The starting design is a helical minibinder of 64 residues, set against a CobQ/CobB/MinD/ParA nucleotide binding domain-containing protein from Eubacteriales. All structures and binding changes here are computed predictions, not measurements.

Target sequence: MEGHMQAKRVTLFAGHYGSGKTNVAVNFALHLAGQGKTVALADMDIVNPYYRSKDSSKDLENAGVKVIASAYANTNVDVPALPQEMYSVTEDTSRYAVLDVGGDDRGALALGRYAPAILQENDYHMVYVFNASRPLSRTAEAALEIMHEIEAAGGIPFTAIVNNTNLGKETDWETVAASHKEAEKLSQISGLPLLFTSVEKSVLPPEYRENEAYFPLTLQKTIW

Starting design: MTREEGIALLIAFWDAEDPSEVIKRLSDEEAQALAAFNQSDEGQEAIEELFEEEPEYKEAMLNS

Folding the sequences together gives this model.
């Protein structure tokens, strides 16, 4: 119920594009909602069209997760936001917030508008989503450089790591298992805890289904 | 931004070895236009048409 992750009121997911951070953020929001929590999911990724898609509407609305699709800021981008929805991300402490942070400088800069309030409340995890299968973030050292860039642009230090190593449809358990060493190395050189390894549910061996080190992903279906 | 331009940018982004480089080359005006395209009904219709023809891009979107 309470789980090994200790849900924070605000959870931010960030990482290089292709890390799978959006899938982790959505699954985490649905997990919180399944525990009976009131959840808002803020889209801070200016490139990813997922949050306006038909698929996202069905999955998130059915679970009662509120999507804040206008939660980004660039000094040259003027996107209207409903005051009440913005309030729930940073001011409404009765609601859990999950933020899907864009994987580039603009996404991280958008985070900067909310960083002071998040830091002041001090009830958050800023989570780096690691994917050892992505060439540009494959090693712990490369990932650490990306983490530092995101911290500098967004103004919120990372507090934790999630290992989301995958090859999409081609992911097998060996892919995930082989990634553990590099994920642990990232945890060691960054000084941050590894919260969990996310794995598509059908890939996760049955003996690990109740293991708190693994977070089963249930929304990686491609229906085409 | 036109339908063709928006779809071409998304494809370039999803196909890129370094998606960040595609984003960095955009002017602030182009980035704003892409964001608006993604949130528009017309943009979403065009994206759904792309996914019907090339389903691997839907997986790329989901794995962002």
């Amino acid at each position: 119920m309470e789980g090994h992750m200790q849900a924070k009121r605000v959870t931010l997911f960030a990482g290089h594009y292709g890390s799978g951070k959006t899938n982790v953020a959505v699954n985490f929001a649905l997990h919180l909602a399944g525990q009976g929590k009131t959840v808002a999911l803020a889209d801070m990724d200016i490139v990813n069209p997922y949050y306006r898609s038909k698929d996202s509407s069905k999955d998130l609305e059915n679970a009662g997760v509120k999507v804040i699709a206008s939660a980004y800021a660039n000094t040259n981008v003027d996107v209207p936001a409903l005051p009440q929805e913005m309030y729930s991300v940073t001011e409404d402490t009765s609601r859990y917030a999950v933020l899907d942070v864009g994987g580039d400088d603009r996404g991280a800069l958008a985070l900067g508008r909310y960083a002071p309030a998040i830091l002041q409340e001090n009830d958050y995890h800023m989570v780096y989503v690691f994917n050892a299968s992505r060439p540009l973030s494959r090693t712990a050292e490369a990932a650490l450089e990306i983490m530092h860039e995101i911290e500098a642009a967004g103004g919120i230090p990372f507090t934790a790591i999630v290992n989301n190593t995958n090859l999409g449809k081609e992911t097998d358990w060996e892919t995930v298992a082989a990634s553990h060493k590099e994920a642990e190395k990232l945890s060691q050189i960054s000084g941050l805890p590894l919260l969990f390894t996310s794995v598509e549910k059908s890939v996760l061996p049955p003996e690990y289904r109740e293991n708190e080190a693994y977070f089963p992903l249930t929304l990686q279906k491609t229906i085409w | 931004m036109t339908r063709e331009e928006g779809i071409a940018l998304l494809i370039a982004f999803w196909d890129a070895e370094d998606p960040s480089e595609v984003i960095k080359r955009l002017s602030d005006e182009e980035a704003q236009a892409l964001a608006a395209f993604n949130q528009s009904d017309e943009g979403q219709e065009a994206i759904e048409e792309l996914f019907e023809e090339e389903p691997e891009y839907k997986e790329a979107m989901l794995n962002s």

The binder's first four helices cover the target's Y17, V47, P49 and R52, while binder D28 forms a salt bridge with target R106. The fifth helix lies along the target's Y50, D55, K169 and W224, and the binder's tail makes backbone hydrogen bonds with target G20 and K21. Each mutant is built on the incumbent, the best design so far.

## Mutant 1: Q39R+I47M

Binder Q39, in helix 3, rests on target R52, and binder I47, in helix 4, on target P49. Versus the starting design, the mutant is predicted to bind worse, and it is dropped. R39 gains a salt bridge to target D43 and M47 still meets P49, but binder Q44 loses its hydrogen bond to the P49 backbone. Placing a positive charge beside R52 may offset the new bridge, though neither edit is tested alone.

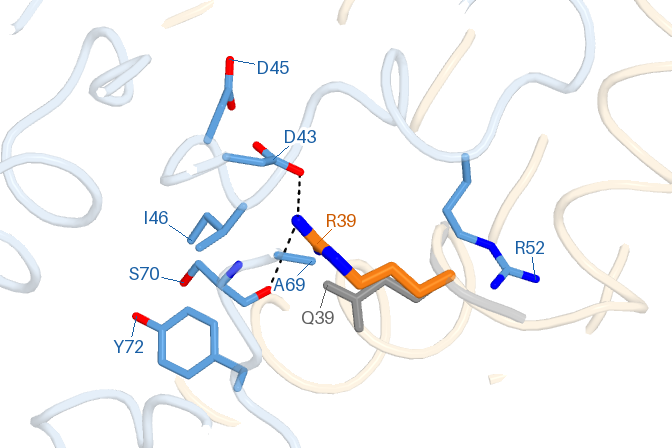
Q39R near target D43 and R52, with the old side chain gray, the new one orange and target residues blue. The close-ups each come from a single predicted structure, whose polar contacts are dashed; the description keeps to bonds found in a majority of the models.

## Mutant 2: F13Y+Q39R

The same arginine is paired with an edit to binder F13, which packs from helix 1 against target Y17 and V47. The computed effect on binding is negative, so neither edit stays. Y13 keeps both neighbors, and R39 again bridges to target D43. Arginine is common to both weaker mutants, but a hydroxyl in a largely nonpolar patch could also be costly.

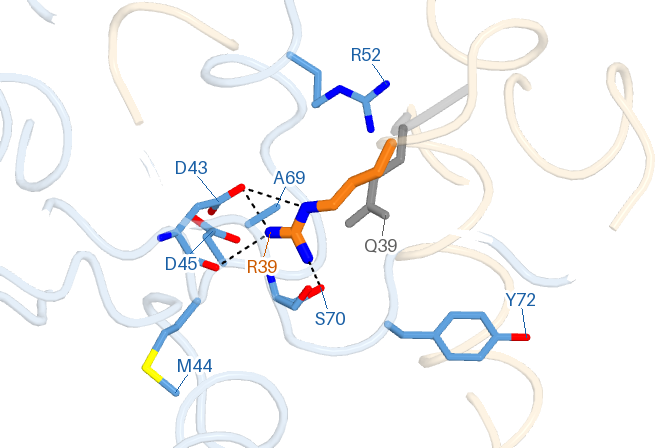
Q39R with target D43, R52 and Y72.

## Mutant 3: L10F

Binder L10, in helix 1, only grazes target V47. For L10F, predicted affinity falls, and leucine stays. The ring reaches target P49, but binder W14, N38 and Q44 all lose contacts with that proline. The larger side chain probably crowds a site that is already well covered.

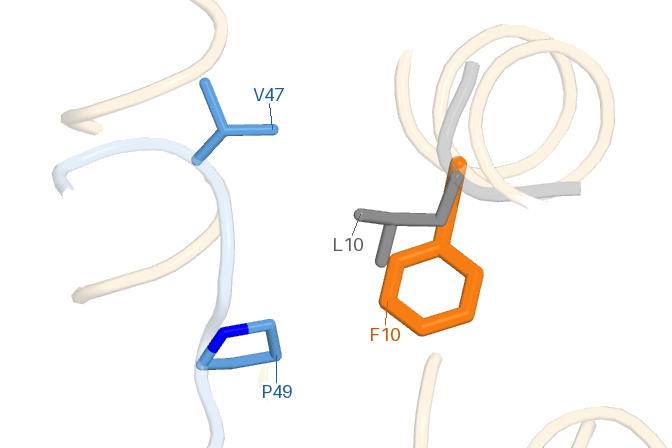
L10F beside target V47 and P49.

## Mutant 4: E59F

Binder E59, in helix 5, lies against target K169 and hydrogen bonds to its backbone. With E59F, modelled affinity improves, and the mutant becomes the incumbent. The phenylalanine packs on target G168, Q220 and W224, while binder E56 takes up a salt bridge with K169 and binder N63 bonds to target N166. The likely gain is that the ring buries nonpolar surface while another acid attends to the lysine.

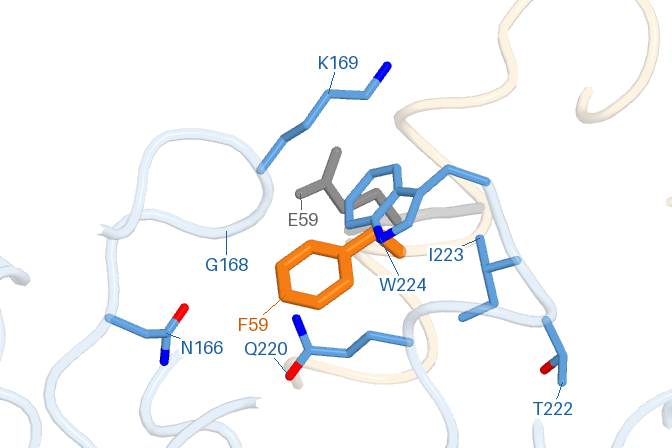
E59F among target G168, K169, Q220 and W224.

## Mutant 5: Q32R

In the incumbent, binder Q32 of helix 3 leans on target Y72. Grafting on Q32R loosens the predicted grip, and the edit is discarded. The arginine lies against target V79 instead, and binder A35 also loses Y72. The new charge finds no salt bridge, so it seems to offer little in return for uncovering the tyrosine.

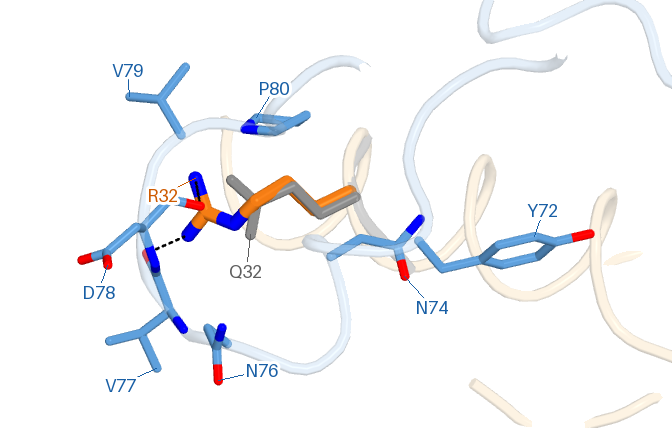
Q32R with target Y72 and V79.

## Mutant 6: E17K+M61W

Binder E17, in the loop after helix 1, brushes target R134, P135 and L136. Binder M61, in helix 5, packs on target P49 and Y50, and its backbone bonds to target N48. The mutant is expected to bind far less readily and is rejected. It cannot be placed on the target with confidence. Charge reversal near R134 and excess bulk at 61 are both plausible causes.

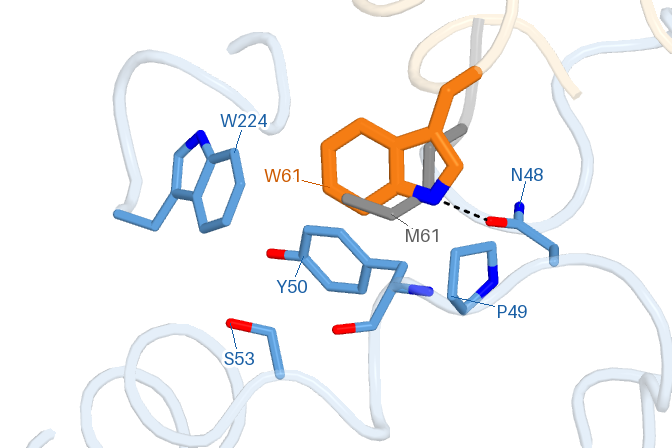
M61W with target N48, P49 and Y50.

## Mutant 7: S20H+K58R

Binder S20, in helix 2, makes only glancing contact with target H16, Y17 and G103. Binder K58, in helix 5, pairs with target D55 and touches target I223. Versus the incumbent, the mutant is predicted to bind better, and both edits carry forward. H20 packs on target H16 and D104, apparently filling space that serine leaves empty. R58 keeps the lysine's contacts and also lies closely against D55. This comparison alone cannot divide the credit.

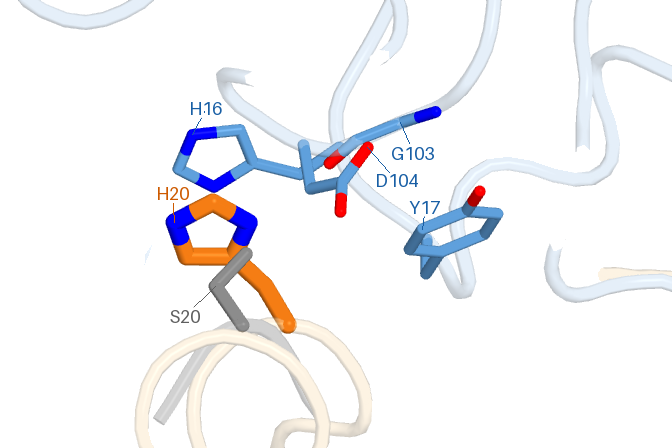
S20H among target H16, Y17, G103 and D104.

## Mutant 8: R58K

This edit returns binder R58, which sits against target D55 and I223, to lysine while keeping H20. The predicted effect is negative, so arginine stays. Lysine retains the salt bridge and the I223 contact but packs less against D55, and binder M61 and Q44 lose contacts with target S53 and P49, respectively. Arginine therefore contributes in its own right, perhaps because its broad, flat tip seats this region better.

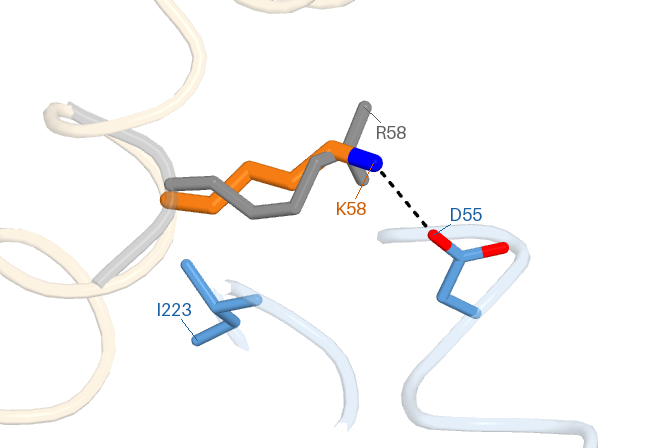
R58K beside target D55 and I223.

## Mutant 9: R58I

The same binder arginine, salt-bridged to target D55, now becomes isoleucine. Computed affinity falls steeply, and the incumbent stands. No reliable pose emerges. A short, branched hydrocarbon cannot pair with an aspartate, and the order of arginine, lysine, then isoleucine suggests that charge matters most here and shape refines the fit.

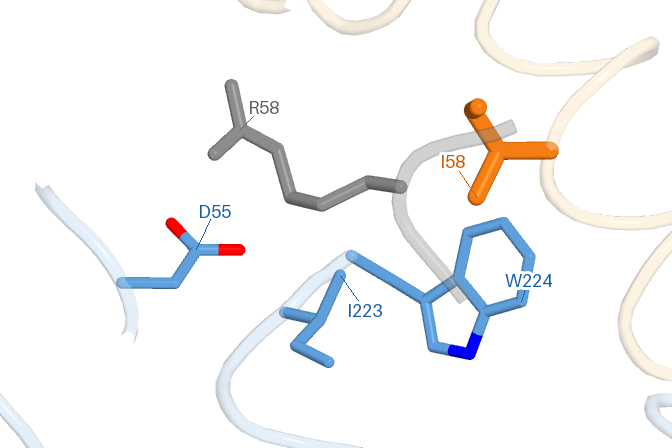
R58I laid onto the incumbent's pose, with target D55, I223 and W224.

## Mutant 10: L62E

Binder L62, in helix 5, nestles among target N23, Y50 and L219, sharing a backbone hydrogen bond with N23. With L62E, predicted affinity worsens greatly, and leucine is kept. The binding mode becomes uncertain. A carboxylate in this mostly nonpolar pocket would probably shed its water without finding a compensating charge.

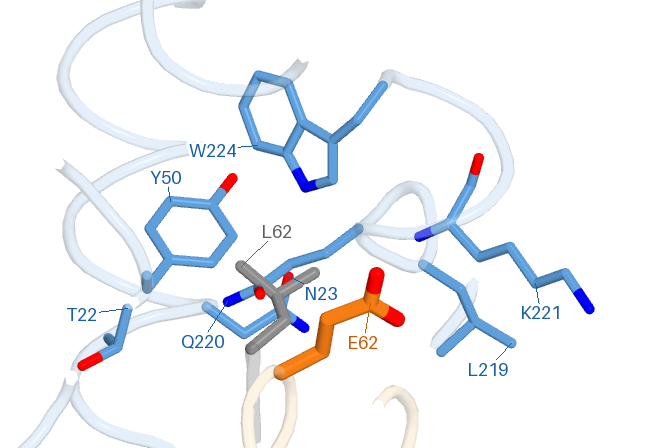
L62E among target N23, Y50 and L219.

## Mutant 11: Q32L

Binder Q32 now makes only slight contact with target N74. Grafting on Q32L leaves the modelled grip about the same, and the edit is not adopted. Leucine packs on target Y72, but binder I23 loses target Y17 and binder S27 loses its backbone bond to target R106. The gain and losses may simply cancel.

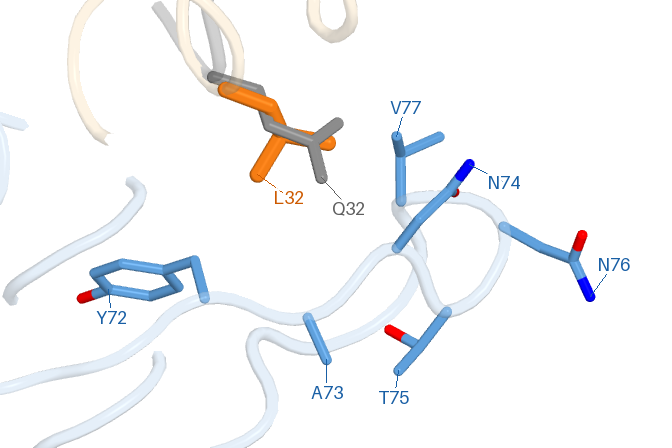
Q32L with target Y72 and N74.

## Mutant 12: A16M

Binder A16, in the first loop, hydrogen bonds through its backbone to target R134. The mutant is expected to bind far less readily, so alanine remains. M16 scarcely reaches R134, and the bond is gone. Farther off, binder A35 and Q44 lose contacts with target Y72 and P49. The longer side chain may shift the loop, although the contacts do not fully explain so large a drop.

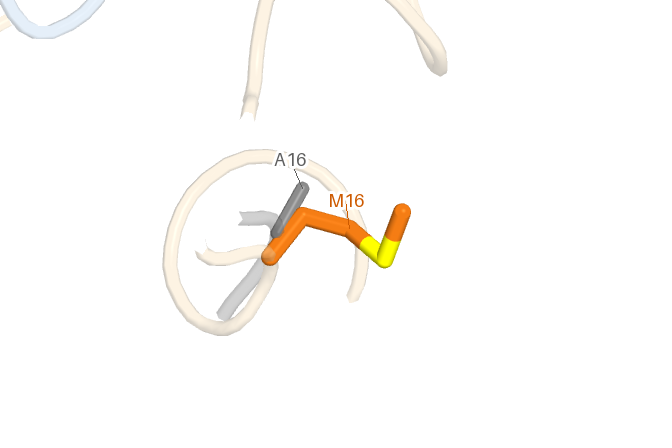
A16M, with no target residue near enough to be drawn.

## Mutant 13: F13L

Binder F13 still packs against target Y17 and V47. Versus the incumbent, F13L is predicted to bind far better, and it takes over. Leucine itself touches only Y17, but binder W14 now packs on that tyrosine and hydrogen bonds to it, and binder D18 reaches target P135. Binder S64 gives up a backbone bond to target K21. The smaller side chain probably lets its neighbors settle closer, something the tyrosine of mutant 2 would not offer.

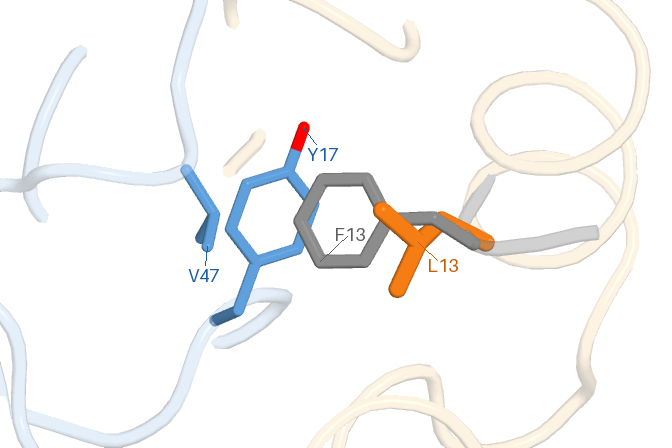
F13L beside target Y17 and V47.

## Mutant 14: E17R+E21L

Binder E17 now rests on target P135, its backbone bonded to target R134, and binder E21, in helix 2, lies on target L136. The computed effect is strongly negative, and both glutamates stay. No trustworthy pose is found. Removing two acids and adding a base near target R134 and R138 may create repulsion. That would agree with mutant 6, but position 17 is never changed alone.

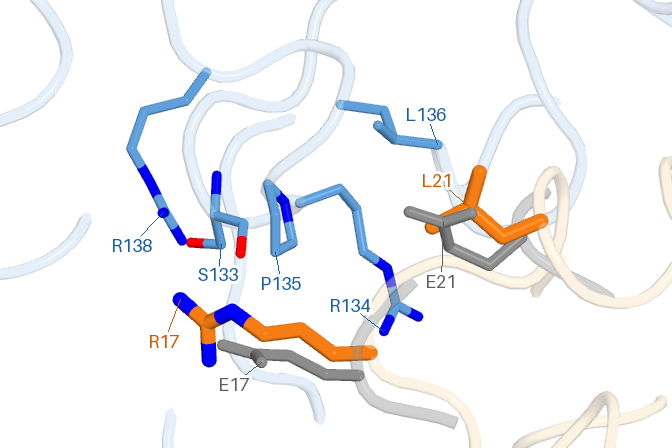
E17R+E21L laid onto the incumbent's pose, with target R134, P135, L136 and R138.

## Mutant 15: I23A+M61Q

Binder I23, in helix 2, packs on target Y17, V47 and D104, while binder M61 contacts target P49, Y50, S53 and D55. For this mutant, predicted affinity falls sharply, and it is set aside. Its position on the target is unresolved. Alanine would leave a gap and glutamine would put a polar amide against two rings, so either could be responsible.

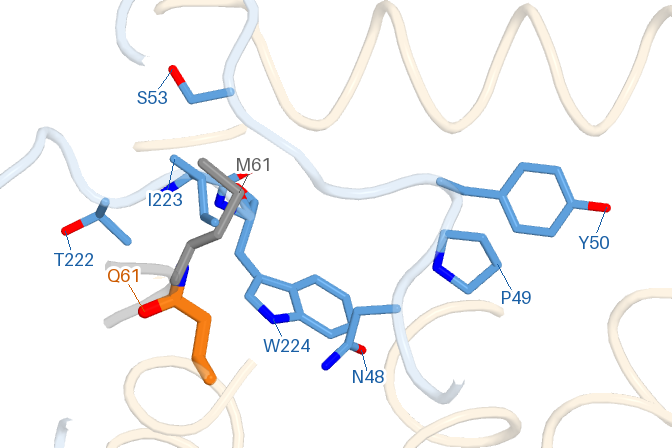
M61Q with target P49, Y50 and S53.

## What the target wants

The best design is mutant 13, carrying F13L+S20H+K58R+E59F. Its interface is modelled with confidence, and it is predicted to bind far better than the start.

Final design: MTREEGIALLIALWDAEDPHEVIKRLSDEEAQALAAFNQSDEGQEAIEELFEEEPEYRFAMLNS

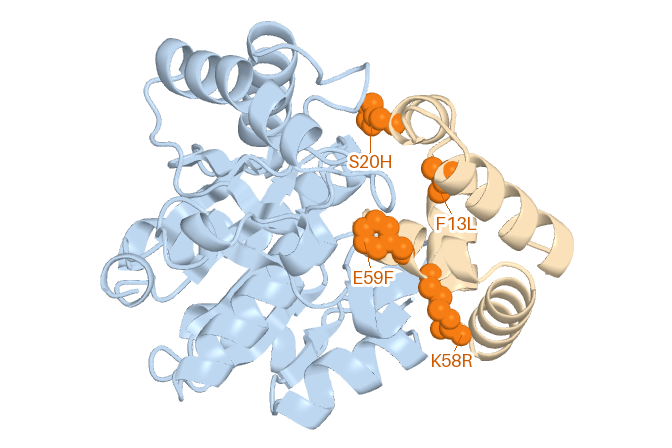
The final complex, with the target pale blue, the binder pale orange and the changed side chains as orange spheres.

The predictions favor well-fitted nonpolar side chains in two regions. Around target Y17, V47 and P49, they prefer leucine to phenylalanine at binder positions 10 and 13, with W14 and I23 completing the cover. Along helix 5, they favor an aromatic ring at 59 against target W224, leucine at 62 against Y50 and L219, and arginine at 58 for D55. Alanine suits the loop at 16, while position 32 accepts glutamine or leucine.

Histidine at 20, methionine at 61, isoleucine at 23 and the glutamates at 17 and 21 belong to the favored design, though the evidence for each comes from paired edits. The predictions argue against an acid at 62, loss of the positive charge at 58, extra bulk at 10 or 16 and arginine at 32, and more tentatively against positive charges at 17 and 39.